# Reshaping a nanobody against a winged helix-turn-helix regulator

The starting design was a nanobody modelled against a winged helix-turn-helix transcriptional regulator from Actinomycetes. Structures and binding effects alike were computed from modelled interfaces, not measured. Numbering is sequential along each chain, not by an antibody scheme.

Target: MDAQALSARLAAIASPQRMRILSMLAGEALHVSELARRVQMSRALLYMHLQRLEEAGYVTGRLELSNDGKALKYFEIVPFDLTIDLATIVAAVRRSEDQQHSEEVQRSEESG

Starting nanobody: EVQLVESGGGLVQAGGSLRLSCVASGITISKKNMAWYRQPPGNERDWVATIGSFRTYYADSVKGRFTVSRDNAKNTLYLQMNSLEPEDTATYYCWDMYNNIWGQGTLVTVSS

In silico complex, binder last:
Amino acid sequence: MDAQALSARLAAIASPQRMRILSMLAGEALHVSELARRVQMSRALLYMHLQRLEEAGYVTGRLELSNDGKALKYFEIVPFDLTIDLATIVAAVRRSEDQQHSEEVQRSEESG
Amino acid sequence: EVQLVESGGGLVQAGGSLRLSCVASGITISKKNMAWYRQPPGNERDWVATIGSFRTYYADSVKGRFTVSRDNAKNTLYLQMNSLEPEDTATYYCWDMYNNIWGQGTLVTVSS
Repeated sequence: MDAQALSARLAAIASPQRMRILSMLAGEALHVSELARRVQMSRALLYMHLQRLEEAGYVTGRLELSNDGKALKYFEIVPFDLTIDLATIVAAVRRSEDQQHSEEVQRSEESG
Repeated sequence: EVQLVESGGGLVQAGGSLRLSCVASGITISKKNMAWYRQPPGNERDWVATIGSFRTYYADSVKGRFTVSRDNAKNTLYLQMNSLEPEDTATYYCWDMYNNIWGQGTLVTVSS
């Protein structure tokens, strides 16, 4: 994971509210109305947080049919194990530098 | 009281297969996020696989070789391990992340 990707992934969970959402989803997928009730948020605010988490790869949404035939929006946690230390940061920065260098070389060859 | 009991470990030759079981009591595992982890000798526990409400997820090192599943009637989580390699040697644990309950583990040894 390069530095830009790591930064985006960390930013998505740099929120106690989003951490609480993940904690509630740790046990099972939940319907949005139930999740909103558990974290004490309006549905609109919850969807904003869920979008940020989904874009960063921590949750995924799915429509399921209820017993009465209505489509219900569920969210499920995407398992992750993220370790952050200085070595991880140095490695992420080096991957970004290596990728940028490779793209510069490739662009030069293509234009030549 | 929530209990998880793993079984099915043993000695197997490289290229072989094993199926691990994790019987749950005190909790119904249907739709719950349940996981398999492994601890190689002298190392930290590594994530292997997770079964969520809608999807299964795998570590890159086991994709295509391992399959997580569950039998709701038996309240049992399974890990089917195929094409075993010596580096798969570890104690395998099932985990209920939300309740932070681990089983006792079952040892898998893969000989070359």

The binder's CDR1 lay along a helix end and the following loop, where K32 formed a salt bridge with target E28 and N33 hydrogen-bonded to the backbone of target L25, A26 and G27. Y98 of CDR3 also rested on target G27.

CDR2 covered the neighbouring strands. Binder F54 nestled among target A29, R62, E64, Y74 and E76, while binder S53 bonded to the backbone of target A29 and binder R55 to target T60. The target's E76 accepted hydrogen bonds from the backbone of binder S53 and F54 and from the side chain of binder Y57. That tyrosine also lay against target V78 and P79, and binder W47 and T50 met the same proline.

Each trial was built on the incumbent, the best design up to that point.

## Trial 1: S53D + Y57D

This pair was predicted to be severely damaging. No reliable pose emerged, so the new contacts are unknown. Both original residues had bonded to target E76, and two carboxylates near that glutamate would probably repel it. Y57D also removed the ring covering target V78 and P79.

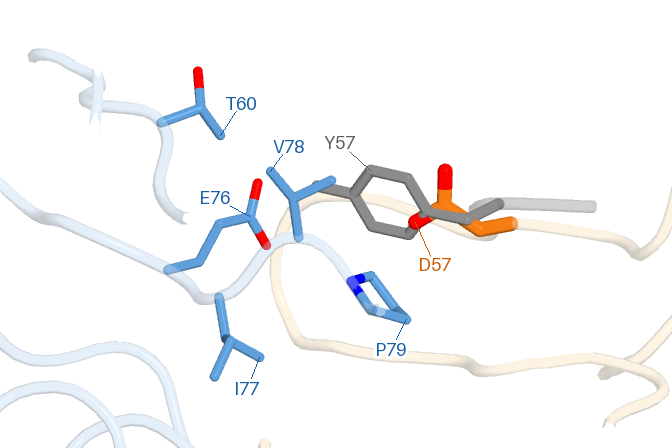
Y57D near target T60, E76, V78 and P79, with the old side chain gray, the new one orange and target residues blue. Only one of the repeated predictions is pictured each time, with dashes for its possible hydrogen bonds; the text follows the consensus of the predictions, so the two can differ.

## Trial 2: K31F + F54Y

These changes were predicted to weaken binding greatly, and the complex could not be modelled with confidence. Binder K31 had only grazed target G27 to A29, whereas F54 was closely surrounded. An added hydroxyl may fit poorly there, though losing a lysine near target E28 could also have mattered.

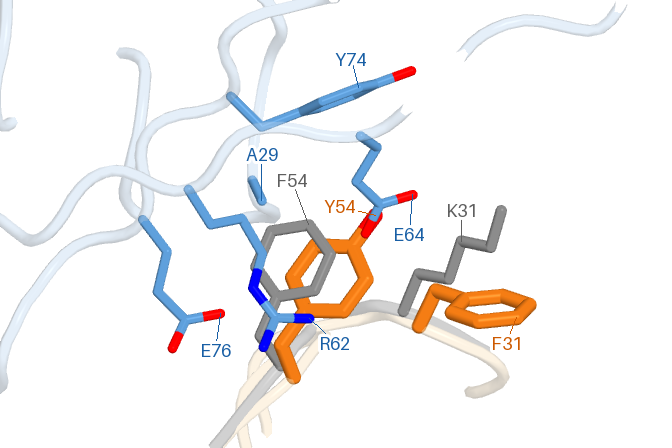
F54Y and K31F, with target A29, R62, E64, Y74 and E76.

## Trial 3: F54Y + R55W + Y57F

The combination was predicted to be very harmful and gave no dependable pose. It removed the hydroxyl with which binder Y57 bonded to target E76 and the arginine that bonded to target T60. F54Y recurred, but its share of the loss cannot be separated.

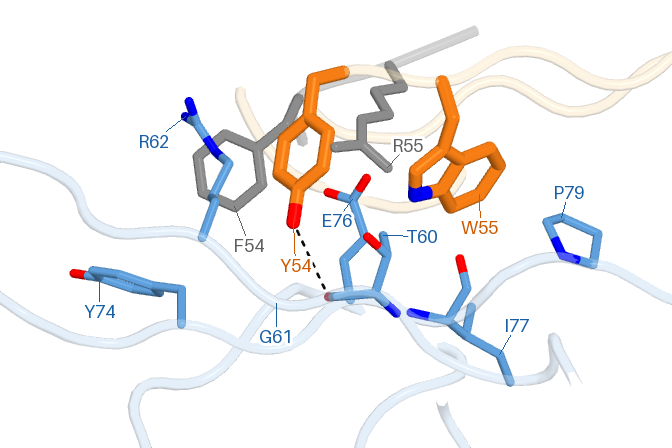
F54Y and R55W, with target T60, R62, Y74 and E76.

## Trial 4: N33Q + F54T + R55F

A large loss of binding was predicted, with the binder's placement left uncertain. Glutamine keeps the amide of N33 but extends it, perhaps beyond the target backbone at L25 and A26. Threonine could hardly cover the surface F54 had occupied, and phenylalanine at 55 offered no side-chain bond to target T60.

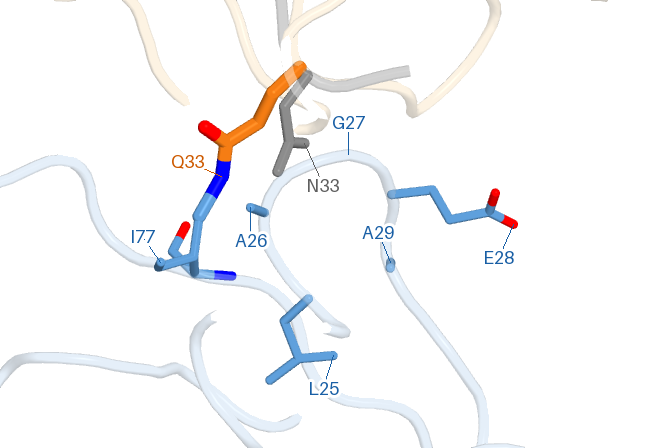
N33Q beside target L25, A26, G27 and E28.

## Trial 5: G52K + F54W

This pair was also predicted to be highly damaging, without a trustworthy pose. Binder G52 had sat just within reach of target E76. Lysine complements that charge, but it or the larger ring at 54 may have crowded CDR2 away from the strand.

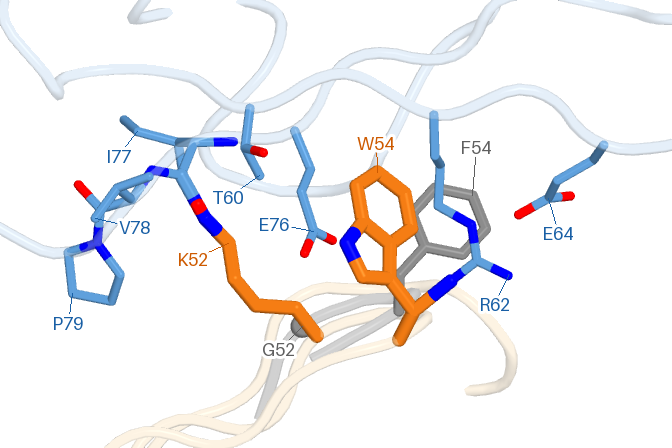
F54W and G52K, with target R62, E64 and E76.

## Trial 6: F54I + R55K

Here the changes were predicted to weaken binding, though a pose survived. I54 met target T60, G61, R62 and E76 but no longer A29, E64 or Y74. K55 traded the bond to target T60 for a backbone bond to E76. Binder S53 also lost its bond to target A29, and N33 its packing against A26, suggesting that the loops had shifted.

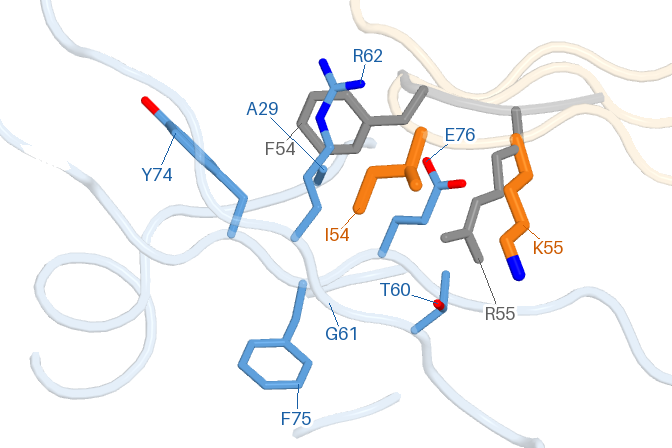
F54I and R55K, with target A29, T60, R62, Y74 and E76.

## Trial 7: G52A + M97G

The pair was predicted to be helpful and became the incumbent. The methyl of A52 settled against target E76, plausibly filling a small gap. G97, like the methionine, only brushed target A26, and now G27 as well, while binder Y98 gained contact with target E28.

There were apparent costs: binder S53 lost its bond to target A29, and binder D46 approached the like-charged target D81. In this incumbent, binder K32 only skimmed target E28, and R55 sat near target R62 rather than bonding to T60.

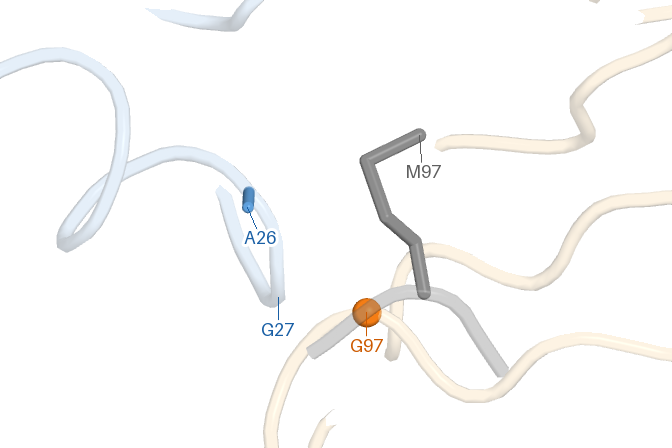
M97G beside target A26 and G27.

## Trial 8: N33G + Y57W

These substitutions were predicted to be strongly harmful, and no convincing pose was found. Glycine removed the side chain that bonded to the target backbone at L25 and A26. Tryptophan kept an aromatic face at 57 but probably could not reproduce the tyrosine's bond to target E76.

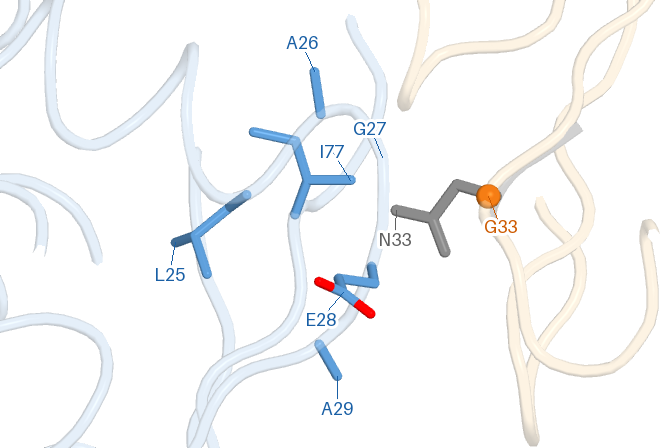
N33G, laid onto the earlier design's pose, with target L25, A26 and G27.

## Trial 9: K32H + N33F + Y98Q

Binding was predicted to weaken sharply, leaving the pose unresolved. All three binder positions had faced the target loop around G27. Phenylalanine at 33 cannot donate a side-chain hydrogen bond, a plausible cost, although the other changes may have contributed.

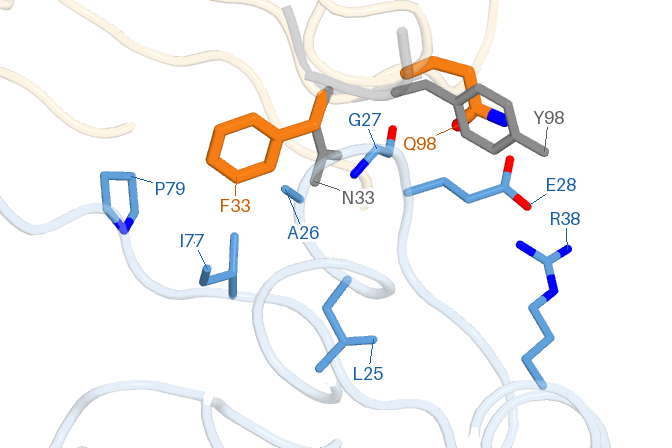
N33F and Y98Q, with target L25, A26, G27 and E28.

## Trial 10: F54I + Y98T

This pair was predicted to be harmful. T98 exchanged the tyrosine's contact with target G27 and E28 for a hydrogen bond to the G27 backbone. I54 reached only target R62 and E76 and lost its backbone bond. As in trial 6, isoleucine seemed unable to span the surface covered by the flat ring.

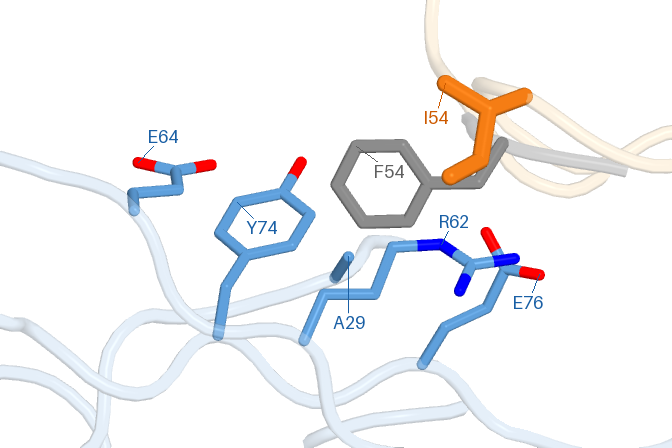
F54I among target A29, R62, E64, Y74 and E76.

## Trial 11: N33R + Y57D + G97R

The prediction was for severe damage, with no credible pose. Long arginines replaced compact residues facing target A26 and G27, where they may have lacked room. Y57D again put an acid in place of a hydrogen-bond donor to target E76.

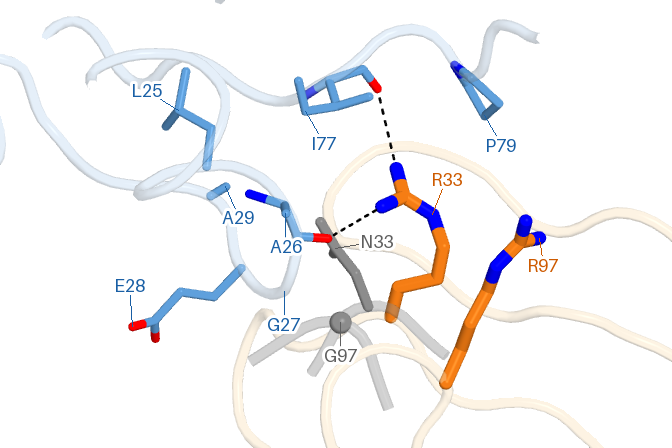
N33R and G97R, with target L25, A26, G27 and E28.

## Trial 12: S53N + R55Y

These changes were predicted to be tolerated, with no clear gain, so the incumbent stayed. N53 lay against target A29 and restored the bond to its backbone. Y55 removed the positive charge near target R62, rested on T60 and made a backbone bond to E76. The contacts do not explain why this brought no advantage.

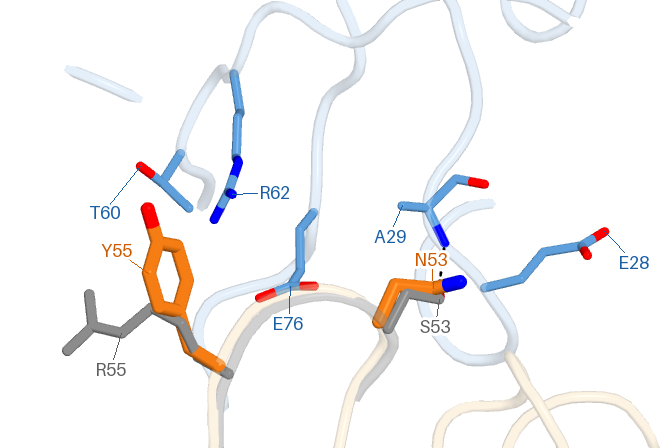
S53N and R55Y, with target A29, T60, R62 and E76.

## Trial 13: T50F + R55W

The two aromatics were predicted to be damaging. F50 kept the contact with target P79 and added I77, while W55 replaced the charge near target R62 and bonded to E76 through its backbone. Nothing in those contacts accounts for the loss, though the added bulk may have strained the fit.

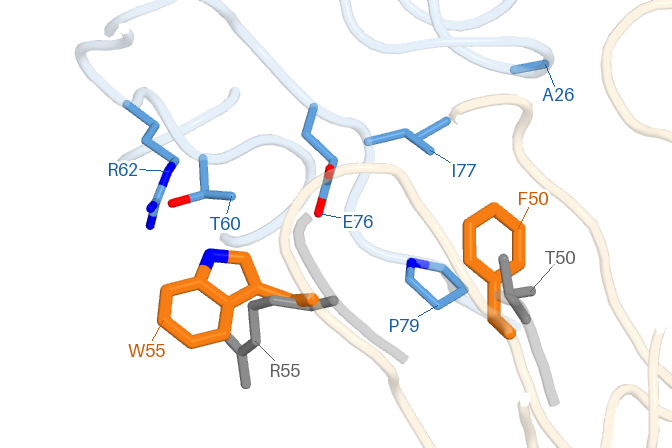
T50F and R55W, with target R62, E76, I77 and P79.

## Trial 14: A52R + G97L

This pair was predicted to weaken binding drastically, and the binder could not be placed reliably. Both changes enlarged small residues, one against target E76 and one beside target A26 and G27. As with lysine at 52, crowding may have outweighed any charge attraction.

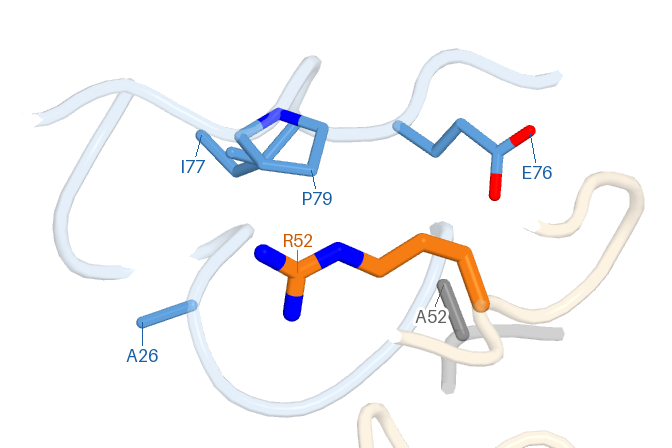
A52R near target E76, I77 and P79.

## Trial 15: N33F + A52Y + F54W

All three together were predicted to be very harmful, again with an uncertain pose. The binder lost a hydrogen-bonding side chain facing target L25 and A26, and carried larger rings at two positions adjoining target E76. Any of these could have disrupted the fit.

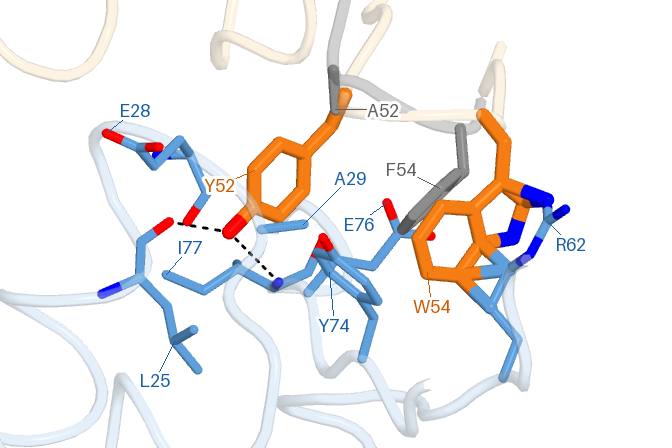
F54W and A52Y, with target A29, R62, Y74 and E76.

## Trial 16: S53T + R55S

The pair was predicted to be advantageous and replaced the incumbent. T53 rested on target A29 and bonded to its backbone, while keeping its own backbone bond to target E76. S55 removed the charge near target R62 and hydrogen-bonded to E76. Trial 12 had achieved similar contacts at 53 without a gain, which hints that the serine's hydroxyl mattered, but neither change was tested alone.

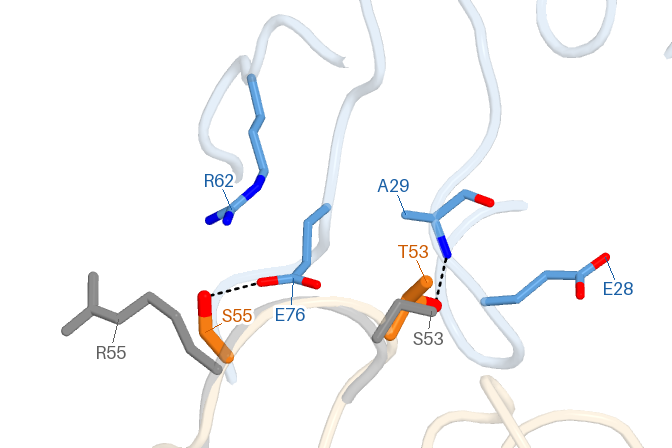
S53T and R55S, with target A29, R62 and E76.

## Trial 17: F54L + Y57F

Although chemically conservative, these changes were predicted to be severely damaging. L54 kept target A29, R62 and E76 but lost E64 and Y74. F57 still covered target V78 and P79 but no longer engaged E76. A new backbone bond from binder S55 to that glutamate apparently could not compensate for the missing ring and hydroxyl.

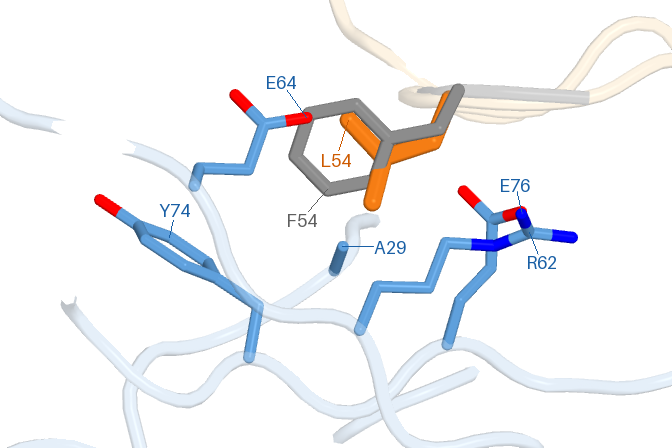
F54L among target A29, R62, E64, Y74 and E76.

## Trial 18: A52S + S55I

Weaker binding was predicted for this pair. S52 gained a hydrogen bond to target E76, but I55 lost one and only grazed R62 and E76. The backbone bonds from binder T53 and F54 to that glutamate also vanished, as did the ring's contact with it. The new bond seems to have been a poor exchange for that network.

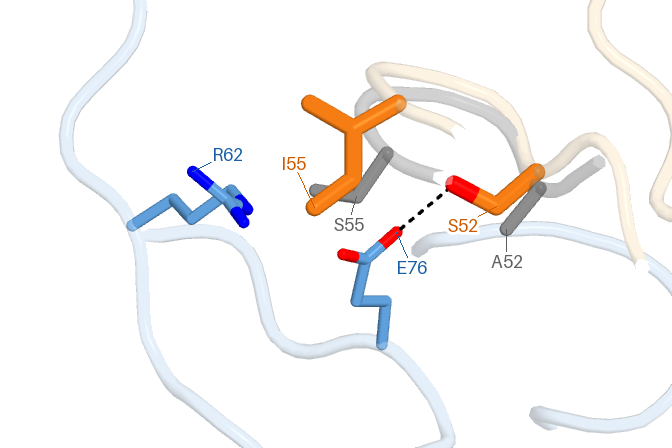
S55I and A52S, with target R62 and E76.

## Trial 19: N33H + T50S + Y98S

These changes were predicted to strengthen binding and were carried forward. H33 kept the bonds to the backbone of target A26 and G27, gave up the one to L25, and shifted its packing from A26 and E28 toward I77 and P79. Histidine may suit this spot because it offers both a ring and a hydrogen-bond donor.

S50 still met target P79, S98 replaced the tyrosine's packing with a bond to the target's G27 backbone, and binder K32 regained contact with target E28. The gain belongs to the three changes jointly.

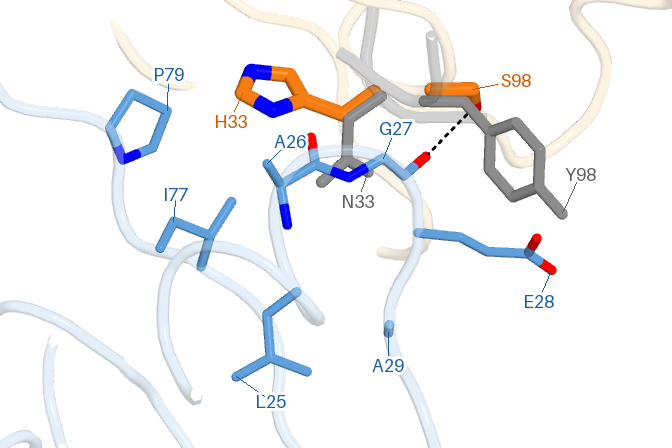
N33H and Y98S, with target A26, G27, E28, I77 and P79.

## The resulting design

The best design overall combined N33H + T50S + G52A + S53T + R55S + M97G + Y98S. It had a confidently modelled interface and was predicted to bind far better than the start.

Final nanobody: EVQLVESGGGLVQAGGSLRLSCVASGITISKKHMAWYRQPPGNERDWVASIATFSTYYADSVKGRFTVSRDNAKNTLYLQMNSLEPEDTATYYCWDGSNNIWGQGTLVTVSS

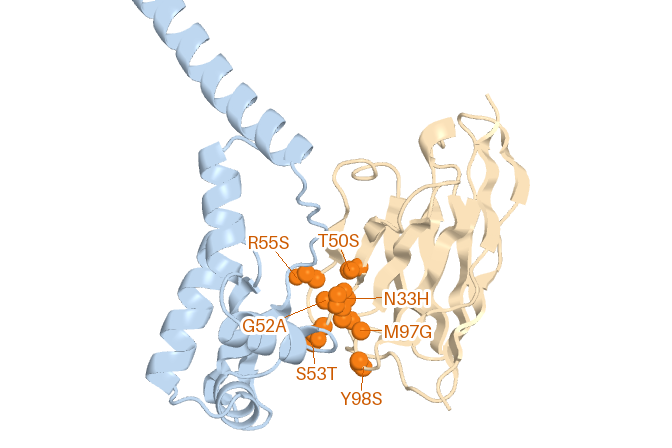
The final complex, with the target pale blue, the binder pale orange and side chains that differ from the start as orange spheres.

## What this target wants from a binder

The predictions favor a CDR2 organized around target E76, with backbone bonds from binder positions 53 to 55 and hydroxyls at 55 and 57. They favor phenylalanine at 54, spanning target A29, R62, E64 and Y74, and tyrosine at 57, covering target V78 and P79. Every variant that replaced either ring fared worse, although always with other changes present.

Around those rings, the preferred side chains were compact: alanine at 52, threonine at 53 against target A29, and serine at 50 beside W47 on target P79. Facing target A26 and G27, the models favor histidine or asparagine at 33 to bond with the exposed backbone, with glycine at 97 and serine at 98 in the best combination.

The predictions argue against acids near target E76, large residues at binder positions 52 and 97, and a residue at 33 that cannot donate a side-chain hydrogen bond. Binder D46 remained close to target D81, a possible repulsion that no trial tested.